The surface covered by this nanobody was a largely helical patch, mixing charged and polar side chains with leucines and valines, on a DNA polymerase sliding clamp from Thermoprotei. All structures and binding outcomes described here came from computational prediction, and none was measured.

The target sequence, possibly a single domain of the protein, was: MTVKCEAYLVEEALQSIKNALLKYLQASCKRVLAMVRLTGQRRVRIDFYGLYNYYEGTESFPRFIDAYSYAVQCTSLDTVSQVLGGVVSEGGESGYQLVLSIERFEDVCREVSIQSEEQS

The starting nanobody sequence was: QVQLVESGGGLVQAGGSLRLSCAASGRTFSINAMGWFRQAPGKEREIVGAINLLLDVAYYADSVRGRVTISRDYAQNTVYLQMNSLKPEDTAVYYCAAATSARSSLLFREGFYDYWGQGTQVTVSS

The predicted pose of the binder on its target:
Amino acid sequence: MTVKCEAYLVEEALQSIKNALLKYLQASCKRVLAMVRLTGQRRVRIDFYGLYNYYEGTESFPRFIDAYSYAVQCTSLDTVSQVLGGVVSEGGESGYQLVLSIERFEDVCREVSIQSEEQS
Amino acid sequence: QVQLVESGGGLVQAGGSLRLSCAASGRTFSINAMGWFRQAPGKEREIVGAINLLLDVAYYADSVRGRVTISRDYAQNTVYLQMNSLKPEDTAVYYCAAATSARSSLLFREGFYDYWGQGTQVTVSS
Repeated sequence: MTVKCEAYLVEEALQSIKNALLKYLQASCKRVLAMVRLTGQRRVRIDFYGLYNYYEGTESFPRFIDAYSYAVQCTSLDTVSQVLGGVVSEGGESGYQLVLSIERFEDVCREVSIQSEEQS
Repeated sequence: QVQLVESGGGLVQAGGSLRLSCAASGRTFSINAMGWFRQAPGKEREIVGAINLLLDVAYYADSVRGRVTISRDYAQNTVYLQMNSLKPEDTAVYYCAAATSARSSLLFREGFYDYWGQGTQVTVSS
């Protein structure tokens, strides 16, 4: 069956997966940075399993992978990667991971931490 | 290379509303902030508001706080400026600008932005 791409559903899908990433980062940035720095890695890899627990399902997209799959099909992998701020690639236990340079990950975590302080 | 095109300007009565659009095209993958600036005749260009696109958090100049809202469309790489309760002093050319960095502390600085649109005229009559 062909998936019907509706503009409002595309926006809902993209926003929901981005919100899951932001919540993951708010909870996990400090721990992940410490591990990456300890190992000297130049890239940060976030398995999609890490995002699933932070995903707030919608009526249209009950699971993260539902929203992700719809967004990729109705736009492109490049568009979804840009919205998430990294490169989505195959890998990890879920079969998908988001990859960022350590420098970009540090920048994202800095901004996320500032936002959390302002909302407290 | 990024191109920015503003639209939605025009003539509106005082007290009215208007929504401006800023559509980005080209190599948009690293645009992480967008700002709205305005320049009235004979005045310096000034910030109206800006959005950190990484966090989806918007910030507004005091002169327009409570009357404007910035929102975005993820798939179309478009940012909107909704302006309500318009006053004659809001008459200006409105410019959108985009930056490759997402530093919230720098969003109000003109020098922070790498790309600029050509502007759209907003005229508010009394």

Residues are numbered sequentially along each chain, without an antibody numbering scheme. In the starting model, the binder's CDR1 lay against target Gln82 and Arg104, CDR2 spanned target Lys18, Val108, Glu111, Val112 and Gln115, and CDR3 approached target Arg110 and Glu111. Framework residue Tyr74 rested on target Glu11, Leu14, Gln15, Lys18 and Val83. Each mutant was made from, and compared with, the best design up to that point, called the parent sequence. All substitutions were in the binder.

## Mutant 1: changes across the CDRs

For Ile31Phe/Val57Met/Arg103Ser, the predicted binding verdict was neutral. In CDR3, Arg103 had sat near the like charge of target Arg110, whereas serine only grazed target Glu111. In CDR2, methionine lost the packing that Val57 had made on target Gln115, and CDR1 position 31 made no steady contact with either side chain. Relief of repulsion may have offset the lost packing. The parent sequence was kept.

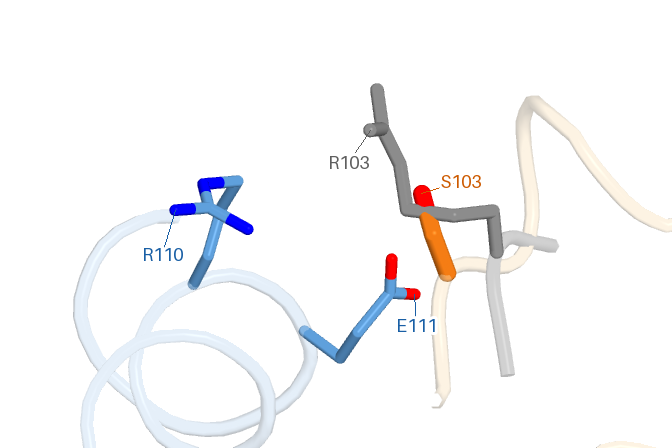
Arg103Ser is shown near target Arg110 and Glu111, with the old side chain gray, the new one orange and target residues blue, as in all close-ups. These views use one predicted model apiece and draw its polar contacts as dashes; some don't hold up in repeat predictions, and the text doesn't count them.

## Mutant 2: position 29

The model indicated that Phe29Thr strengthened the interface. Both side chains at this CDR1 position packed on target Gln82, so the gain came without a new partner. A small, partly polar threonine may have suited the glutamine's amide better than a bulky aromatic ring did. This mutant became the parent sequence.

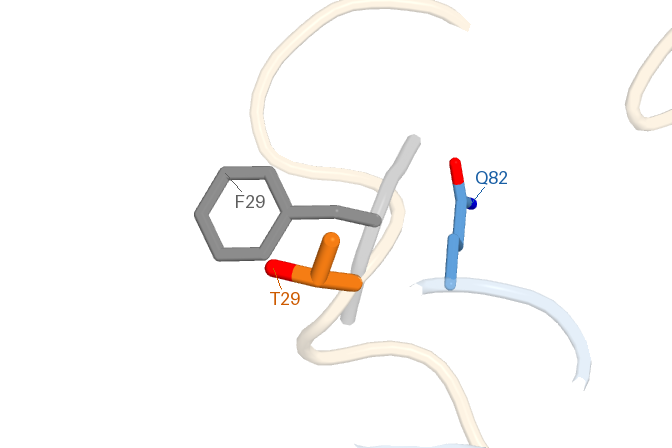
Phe29Thr is shown beside target Gln82.

## Mutant 3: position 103

Compared with the parent sequence, Arg103Met ranked far lower for predicted binding. In this parent, Arg103 packed on target Arg110 despite their shared charge, as arginines can by stacking their flat ends. With methionine, the model could not place the binder reliably, so removing a like charge was not automatically helpful. Serine had been tolerated in mutant 1, however, so the cost may have depended on the replacement or on the surrounding sequence. The substitution was discarded.

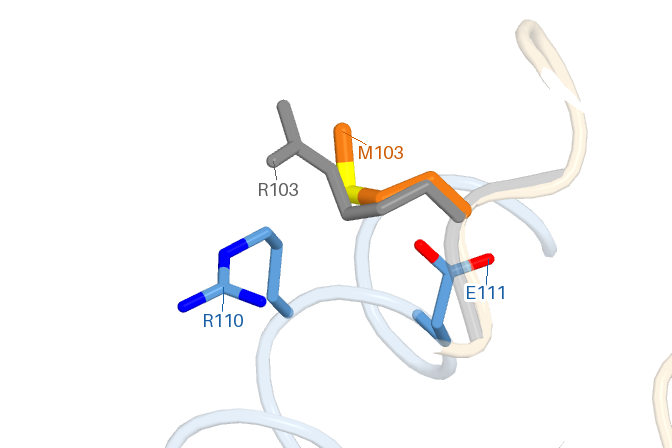
Arg103Met is laid onto the parent's pose near target Arg110 and Glu111.

## Mutant 4: positions 54 and 103

The predicted interaction with the target suffered badly in Leu54Asn/Arg103His, and no dependable pose emerged. In the parent, CDR2 residue Leu54 had packed on target Asp107 and Val108. Asparagine offered a polar amide where a hydrocarbon had met the valine, while histidine lacked the reach of Arg103 toward target Arg110. Either change could have been responsible, and neither was kept.

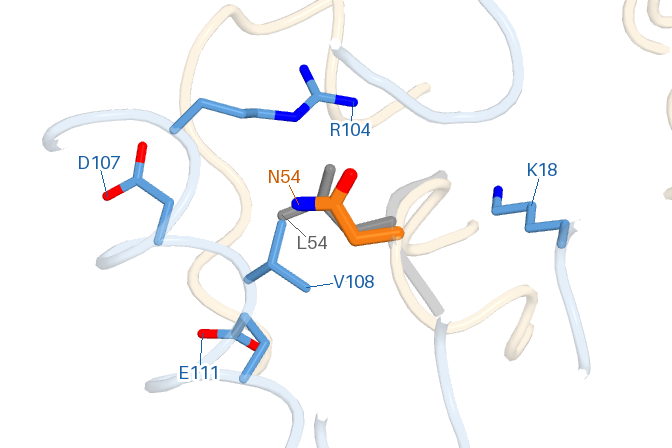
Leu54Asn is laid onto the parent's pose near target Arg104, Asp107 and Val108.

## Mutant 5: positions 56 and 102

The computed verdict on Asp56Glu/Ala102Arg was strongly unfavorable, again without a trustworthy pose. Asp56 in CDR2 had formed a salt bridge with target Lys18, and Ala102 in CDR3 had just brushed target Glu111. Glutamate preserved the charge but moved it one carbon farther out, while arginine added bulk and positive charge near target Arg104 and Arg110. The two effects could not be separated, and the parent sequence stood.

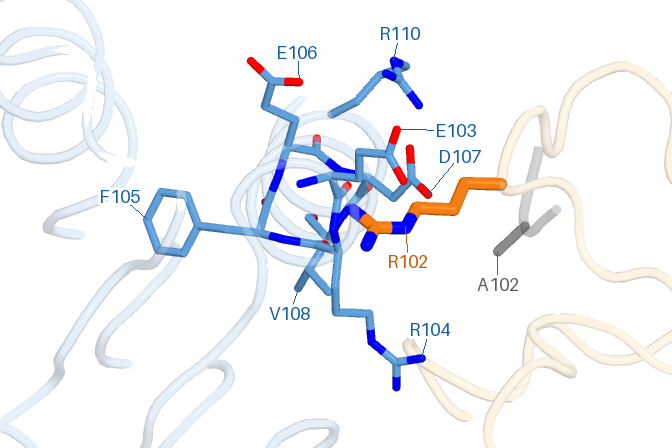
Ala102Arg is laid onto the parent's pose near target Arg104, Asp107 and Arg110.

## Mutant 6: positions 31 and 105

According to the model, Ile31Val/Ser105Asp strengthened the interface. Neither position, in CDR1 and CDR3 respectively, touched the target steadily before or after, although binder Val57 regained packing on target Gln115. An indirect effect on loop shape was possible, but the contacts did not reveal which substitution mattered. Both entered the parent sequence.

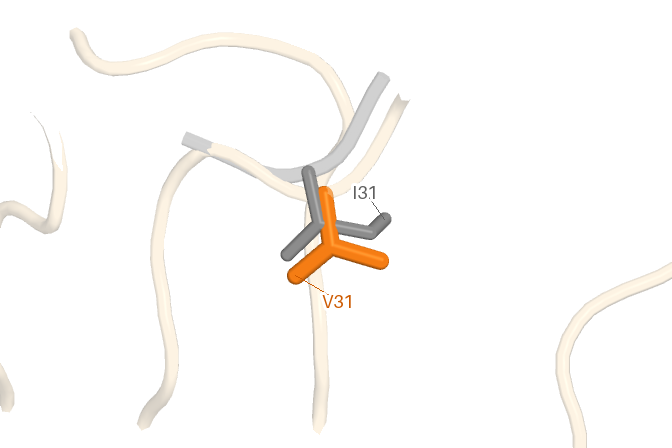
Ile31Val is shown with no target residue close enough to be drawn.

## Mutant 7: position 57

Set against the parent sequence, Val57Ser ranked far lower for predicted binding. Valine had packed on target Gln115, which the smaller serine scarcely reached, and framework Asp73 also lost its packing on target Glu11. In this background, valine may have helped seat the binder as a whole. It was retained.

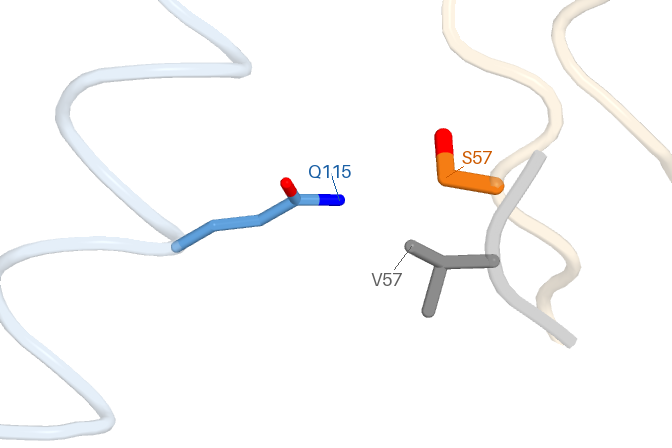
Val57Ser is shown beside target Gln115.

## Mutant 8: position 34

The modelled interaction was essentially unaffected by Met34Val. Neither side chain at this CDR1 position made steady contact with the target. This residue usually points into a nanobody's core, where a smaller hydrophobic group was apparently tolerated. The parent sequence did not change.

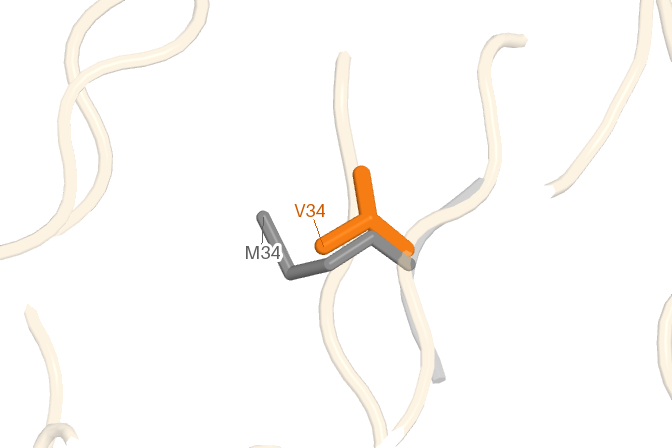
Met34Val is shown with no target residue near enough to appear.

## Mutant 9: positions 54 and 56

For Leu54Thr/Asp56Glu, the predicted verdict was strongly unfavorable, and the binder could not be positioned with confidence. Threonine was shorter and more polar than the leucine that had covered target Asp107 and Val108, and glutamate lengthened the acidic partner of target Lys18. The result echoed mutants 4 and 5, although neither position had been changed alone. Both parental residues stayed.

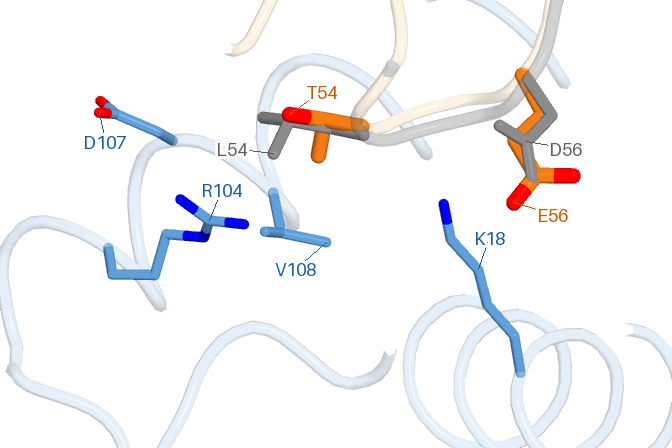
Leu54Thr/Asp56Glu is laid onto the parent's pose near target Lys18, Asp107 and Val108.

## Mutant 10: positions 29 and 55

The model indicated that Thr29Tyr/Leu55Asn greatly weakened the interface. Tyrosine lost the contact that Thr29 had made with target Gln82. In CDR2, Leu55 had packed on target Glu111, Val112 and Gln115, whereas asparagine made only a hydrogen bond to the backbone of Glu111. That bond was probably a poor exchange for nonpolar packing, though the loss at position 29 may have contributed too. The mutant was dropped.

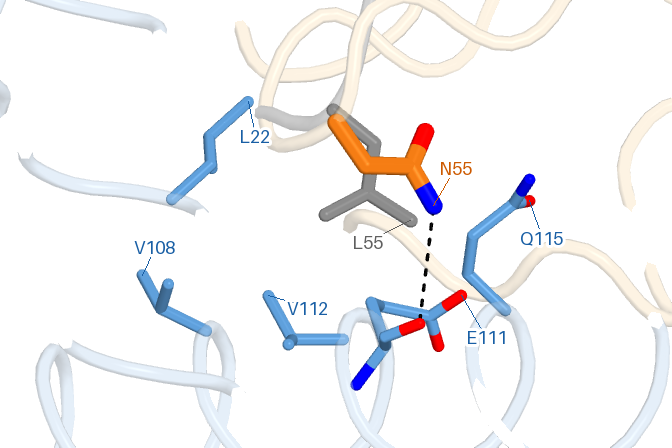
Leu55Asn is shown among target Glu111, Val112 and Gln115.

## Mutant 11: positions 55, 57 and 110

Relative to the parent sequence, Leu55Ile/Val57Ser/Glu110Pro ranked higher for predicted binding. Isoleucine kept the packing on target Glu111, Val112 and Gln115, and binder Asp56 now packed on target Lys18 in addition to forming its salt bridge. Ser57 again made only glancing contact with Gln115, and the binder's position 110, in CDR3, had no steady contact before or after.

Val57Ser had been very costly alone, so its effect evidently depended on context. Isoleucine, which branches close to the backbone, may have steadied CDR2, or proline may have stiffened CDR3. All three substitutions joined the parent sequence.

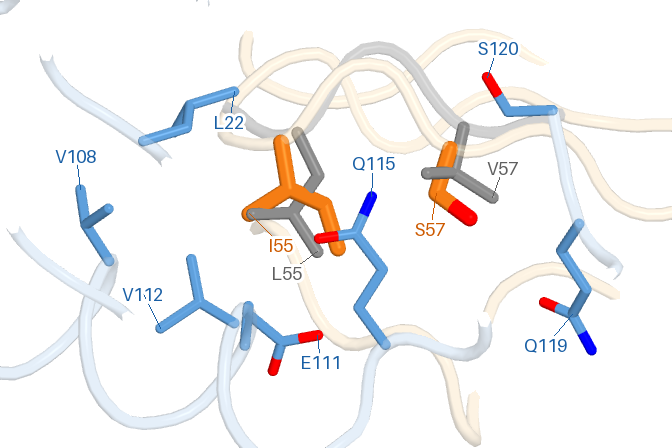
Leu55Ile/Val57Ser is shown near target Glu111, Val112 and Gln115.

## Mutant 12: positions 34 and 55

The predicted interaction suffered severely in Met34Val/Ile55Leu. Leucine packed on target Glu111 but no longer on Val112 or Gln115. Binder Asn52 lost its hydrogen bond to Glu111 and Leu54 its packing on target Asp107, although Thr28 gained a backbone hydrogen bond to target Gln82. Position 34 stayed away from the target, and since Met34Val had been neutral earlier, Ile55Leu was the likelier cause. Neither was adopted.

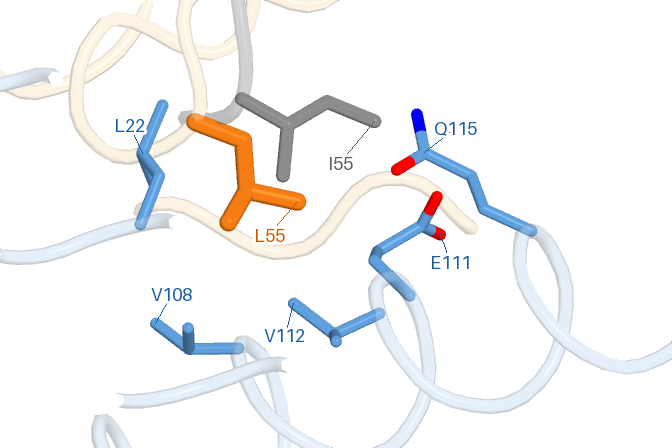
Ile55Leu is shown among target Val108, Glu111, Val112 and Gln115.

## Mutant 13: positions 29, 55 and 58

The computed verdict on Thr29Phe/Ile55Leu/Ala58Thr was strongly unfavorable. Phenylalanine still packed on target Gln82 and added a backbone hydrogen bond to target Arg104. Leucine kept isoleucine's partners, and CDR2 position 58 made no steady contact. The pose shifted, however, and binder Leu54, Asp56 and Asp73 lost their packing on target Asp107, Lys18 and Glu11, respectively. These wider losses seemed to outweigh the new bond, and the parent sequence was kept.

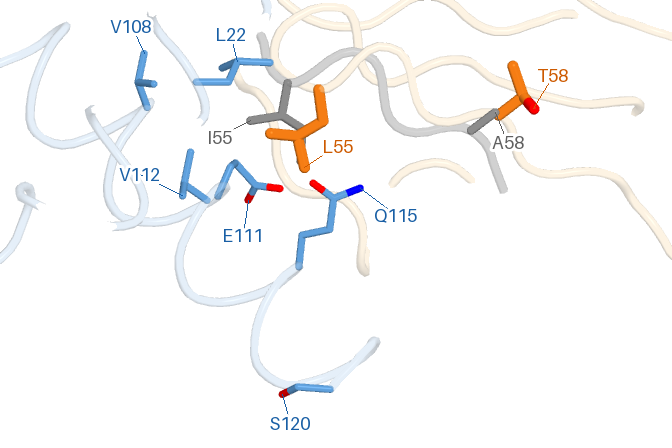
Ile55Leu/Ala58Thr is shown near target Glu111, Val112 and Gln115.

## Mutant 14: positions 55 and 59

In the model, Ile55Leu/Tyr59Phe weakened the interface sharply. Leucine again packed on target Glu111, Val112 and Gln115, and CDR2 position 59 had no steady contact with or without its hydroxyl. The contacts did not explain the decline, though Ile55Leu was shared with the two preceding mutants. The parent sequence remained in place.

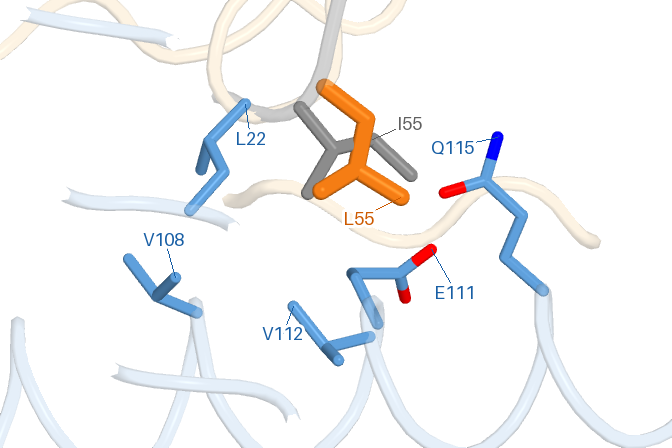
Ile55Leu is shown beside target Leu22, Glu111, Val112 and Gln115.

## Mutant 15: positions 55, 57 and 58

Compared with the parent sequence, Ile55Leu/Ser57Ile/Ala58Thr ranked far lower for predicted binding. Ile57 restored packing on target Gln115, and binder Tyr59 gained a hydrogen bond to the same residue, while Thr58 made no steady contact. Leu55, however, lost touch with target Val112. Extra contact with the glutamine apparently could not make up for poorer nonpolar packing, and the mutant was set aside.

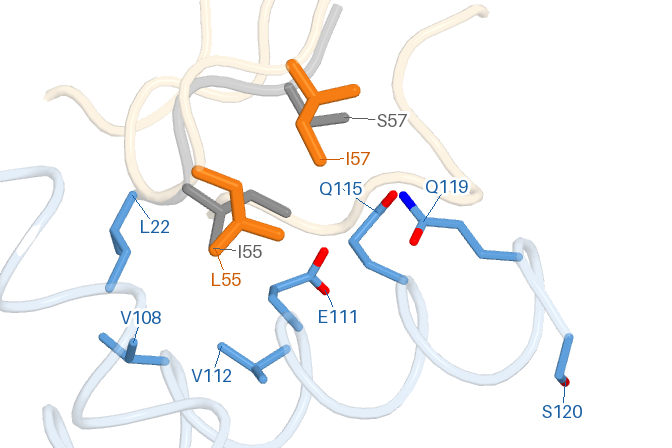
Ile55Leu/Ser57Ile is shown near target Glu111, Val112 and Gln115.

## Mutant 16: positions 57, 58 and 100

The predicted interaction was about the same for Ser57Ile/Ala58Thr/Thr100Leu as for the parent sequence, which was kept. Ile57 again packed on target Gln115 and binder Tyr59 hydrogen-bonded to it, while position 58 and CDR3 position 100 made no steady contact. This mutant shared two substitutions with mutant 15 but retained Ile55. Unless Thr100Leu compensated indirectly, the comparison pointed to Ile55Leu as the source of that mutant's decline.

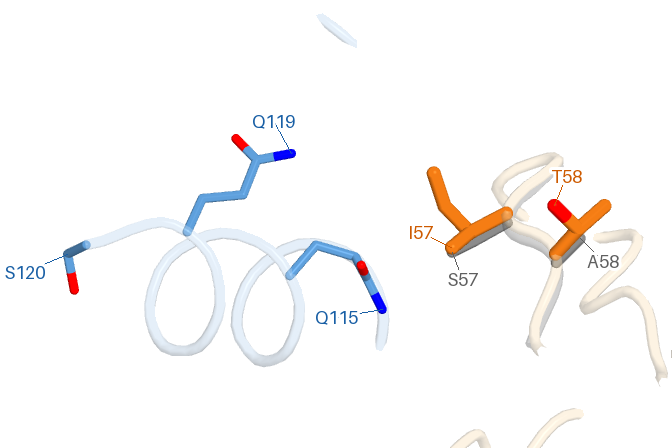
Ser57Ile/Ala58Thr is shown near target Gln115, Gln119 and Ser120.

## Mutant 17: positions 57, 58 and 104

For Ser57Ala/Ala58Leu/Ser104Asn, the predicted verdict was strongly unfavorable. Alanine, like serine, only skimmed target Gln115, and position 58 still made no steady contact. The clearest change was in CDR3, where binder Ser104 had hydrogen-bonded to target Glu111 through both backbone and side chain. Asparagine lost these bonds and merely brushed target Glu111, Ile114 and Glu118. This was a plausible cause, though not an isolated one, and the mutant was rejected.

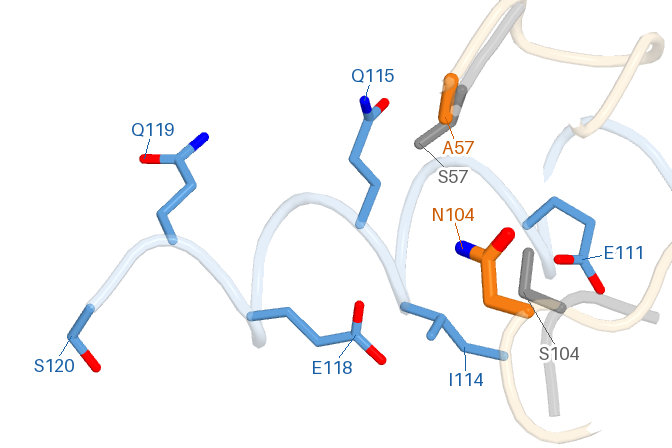
Ser104Asn and Ser57Ala are shown near target Glu111, Ile114, Gln115 and Glu118.

## The resulting design

The best design was mutant 11, which carried Phe29Thr/Ile31Val/Leu55Ile/Val57Ser/Ser105Asp/Glu110Pro relative to the start. It ranked far above the starting nanobody for predicted binding, and its interface was modelled with moderate confidence.

Its sequence was: QVQLVESGGGLVQAGGSLRLSCAASGRTTSVNAMGWFRQAPGKEREIVGAINLLIDSAYYADSVRGRVTISRDYAQNTVYLQMNSLKPEDTAVYYCAAATSARSDLLFRPGFYDYWGQGTQVTVSS

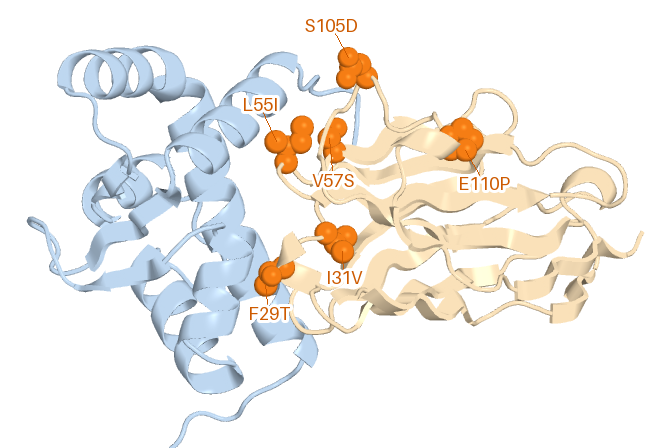
The whole final complex is shown with the target pale blue, the binder pale orange and the side chains that differ from the start as orange spheres.

The predictions favored a binder with aliphatic side chains in CDR2: Leu54 on target Arg104, Asp107 and Val108, and Ile55 on target Glu111, Val112 and Gln115. Around these, they favored a short acidic Asp56 for target Lys18, a small hydrogen-bonding Ser104 for target Glu111, and a compact Thr29 against target Gln82. Binder Tyr74 on the helix bearing target Glu11, and the hydrogen bonds from binder Asn32 to target Arg104 and Asn52 to target Glu111, also supported the modelled interface but were never varied.

The predictions disfavored mutants with polar residues at binder positions 54 or 55, glutamate at 56, arginine at 102, asparagine at 104, or leucine at 55 once Ser57 and Pro110 were present, although each was tested only alongside other changes. Replacing Arg103 with methionine was costly even on its own, despite the like charge nearby. Added contact with target Gln115 brought no predicted gain in the final background, so the priority was to preserve the packing on target Val108 and Val112 and the polar bonds around it.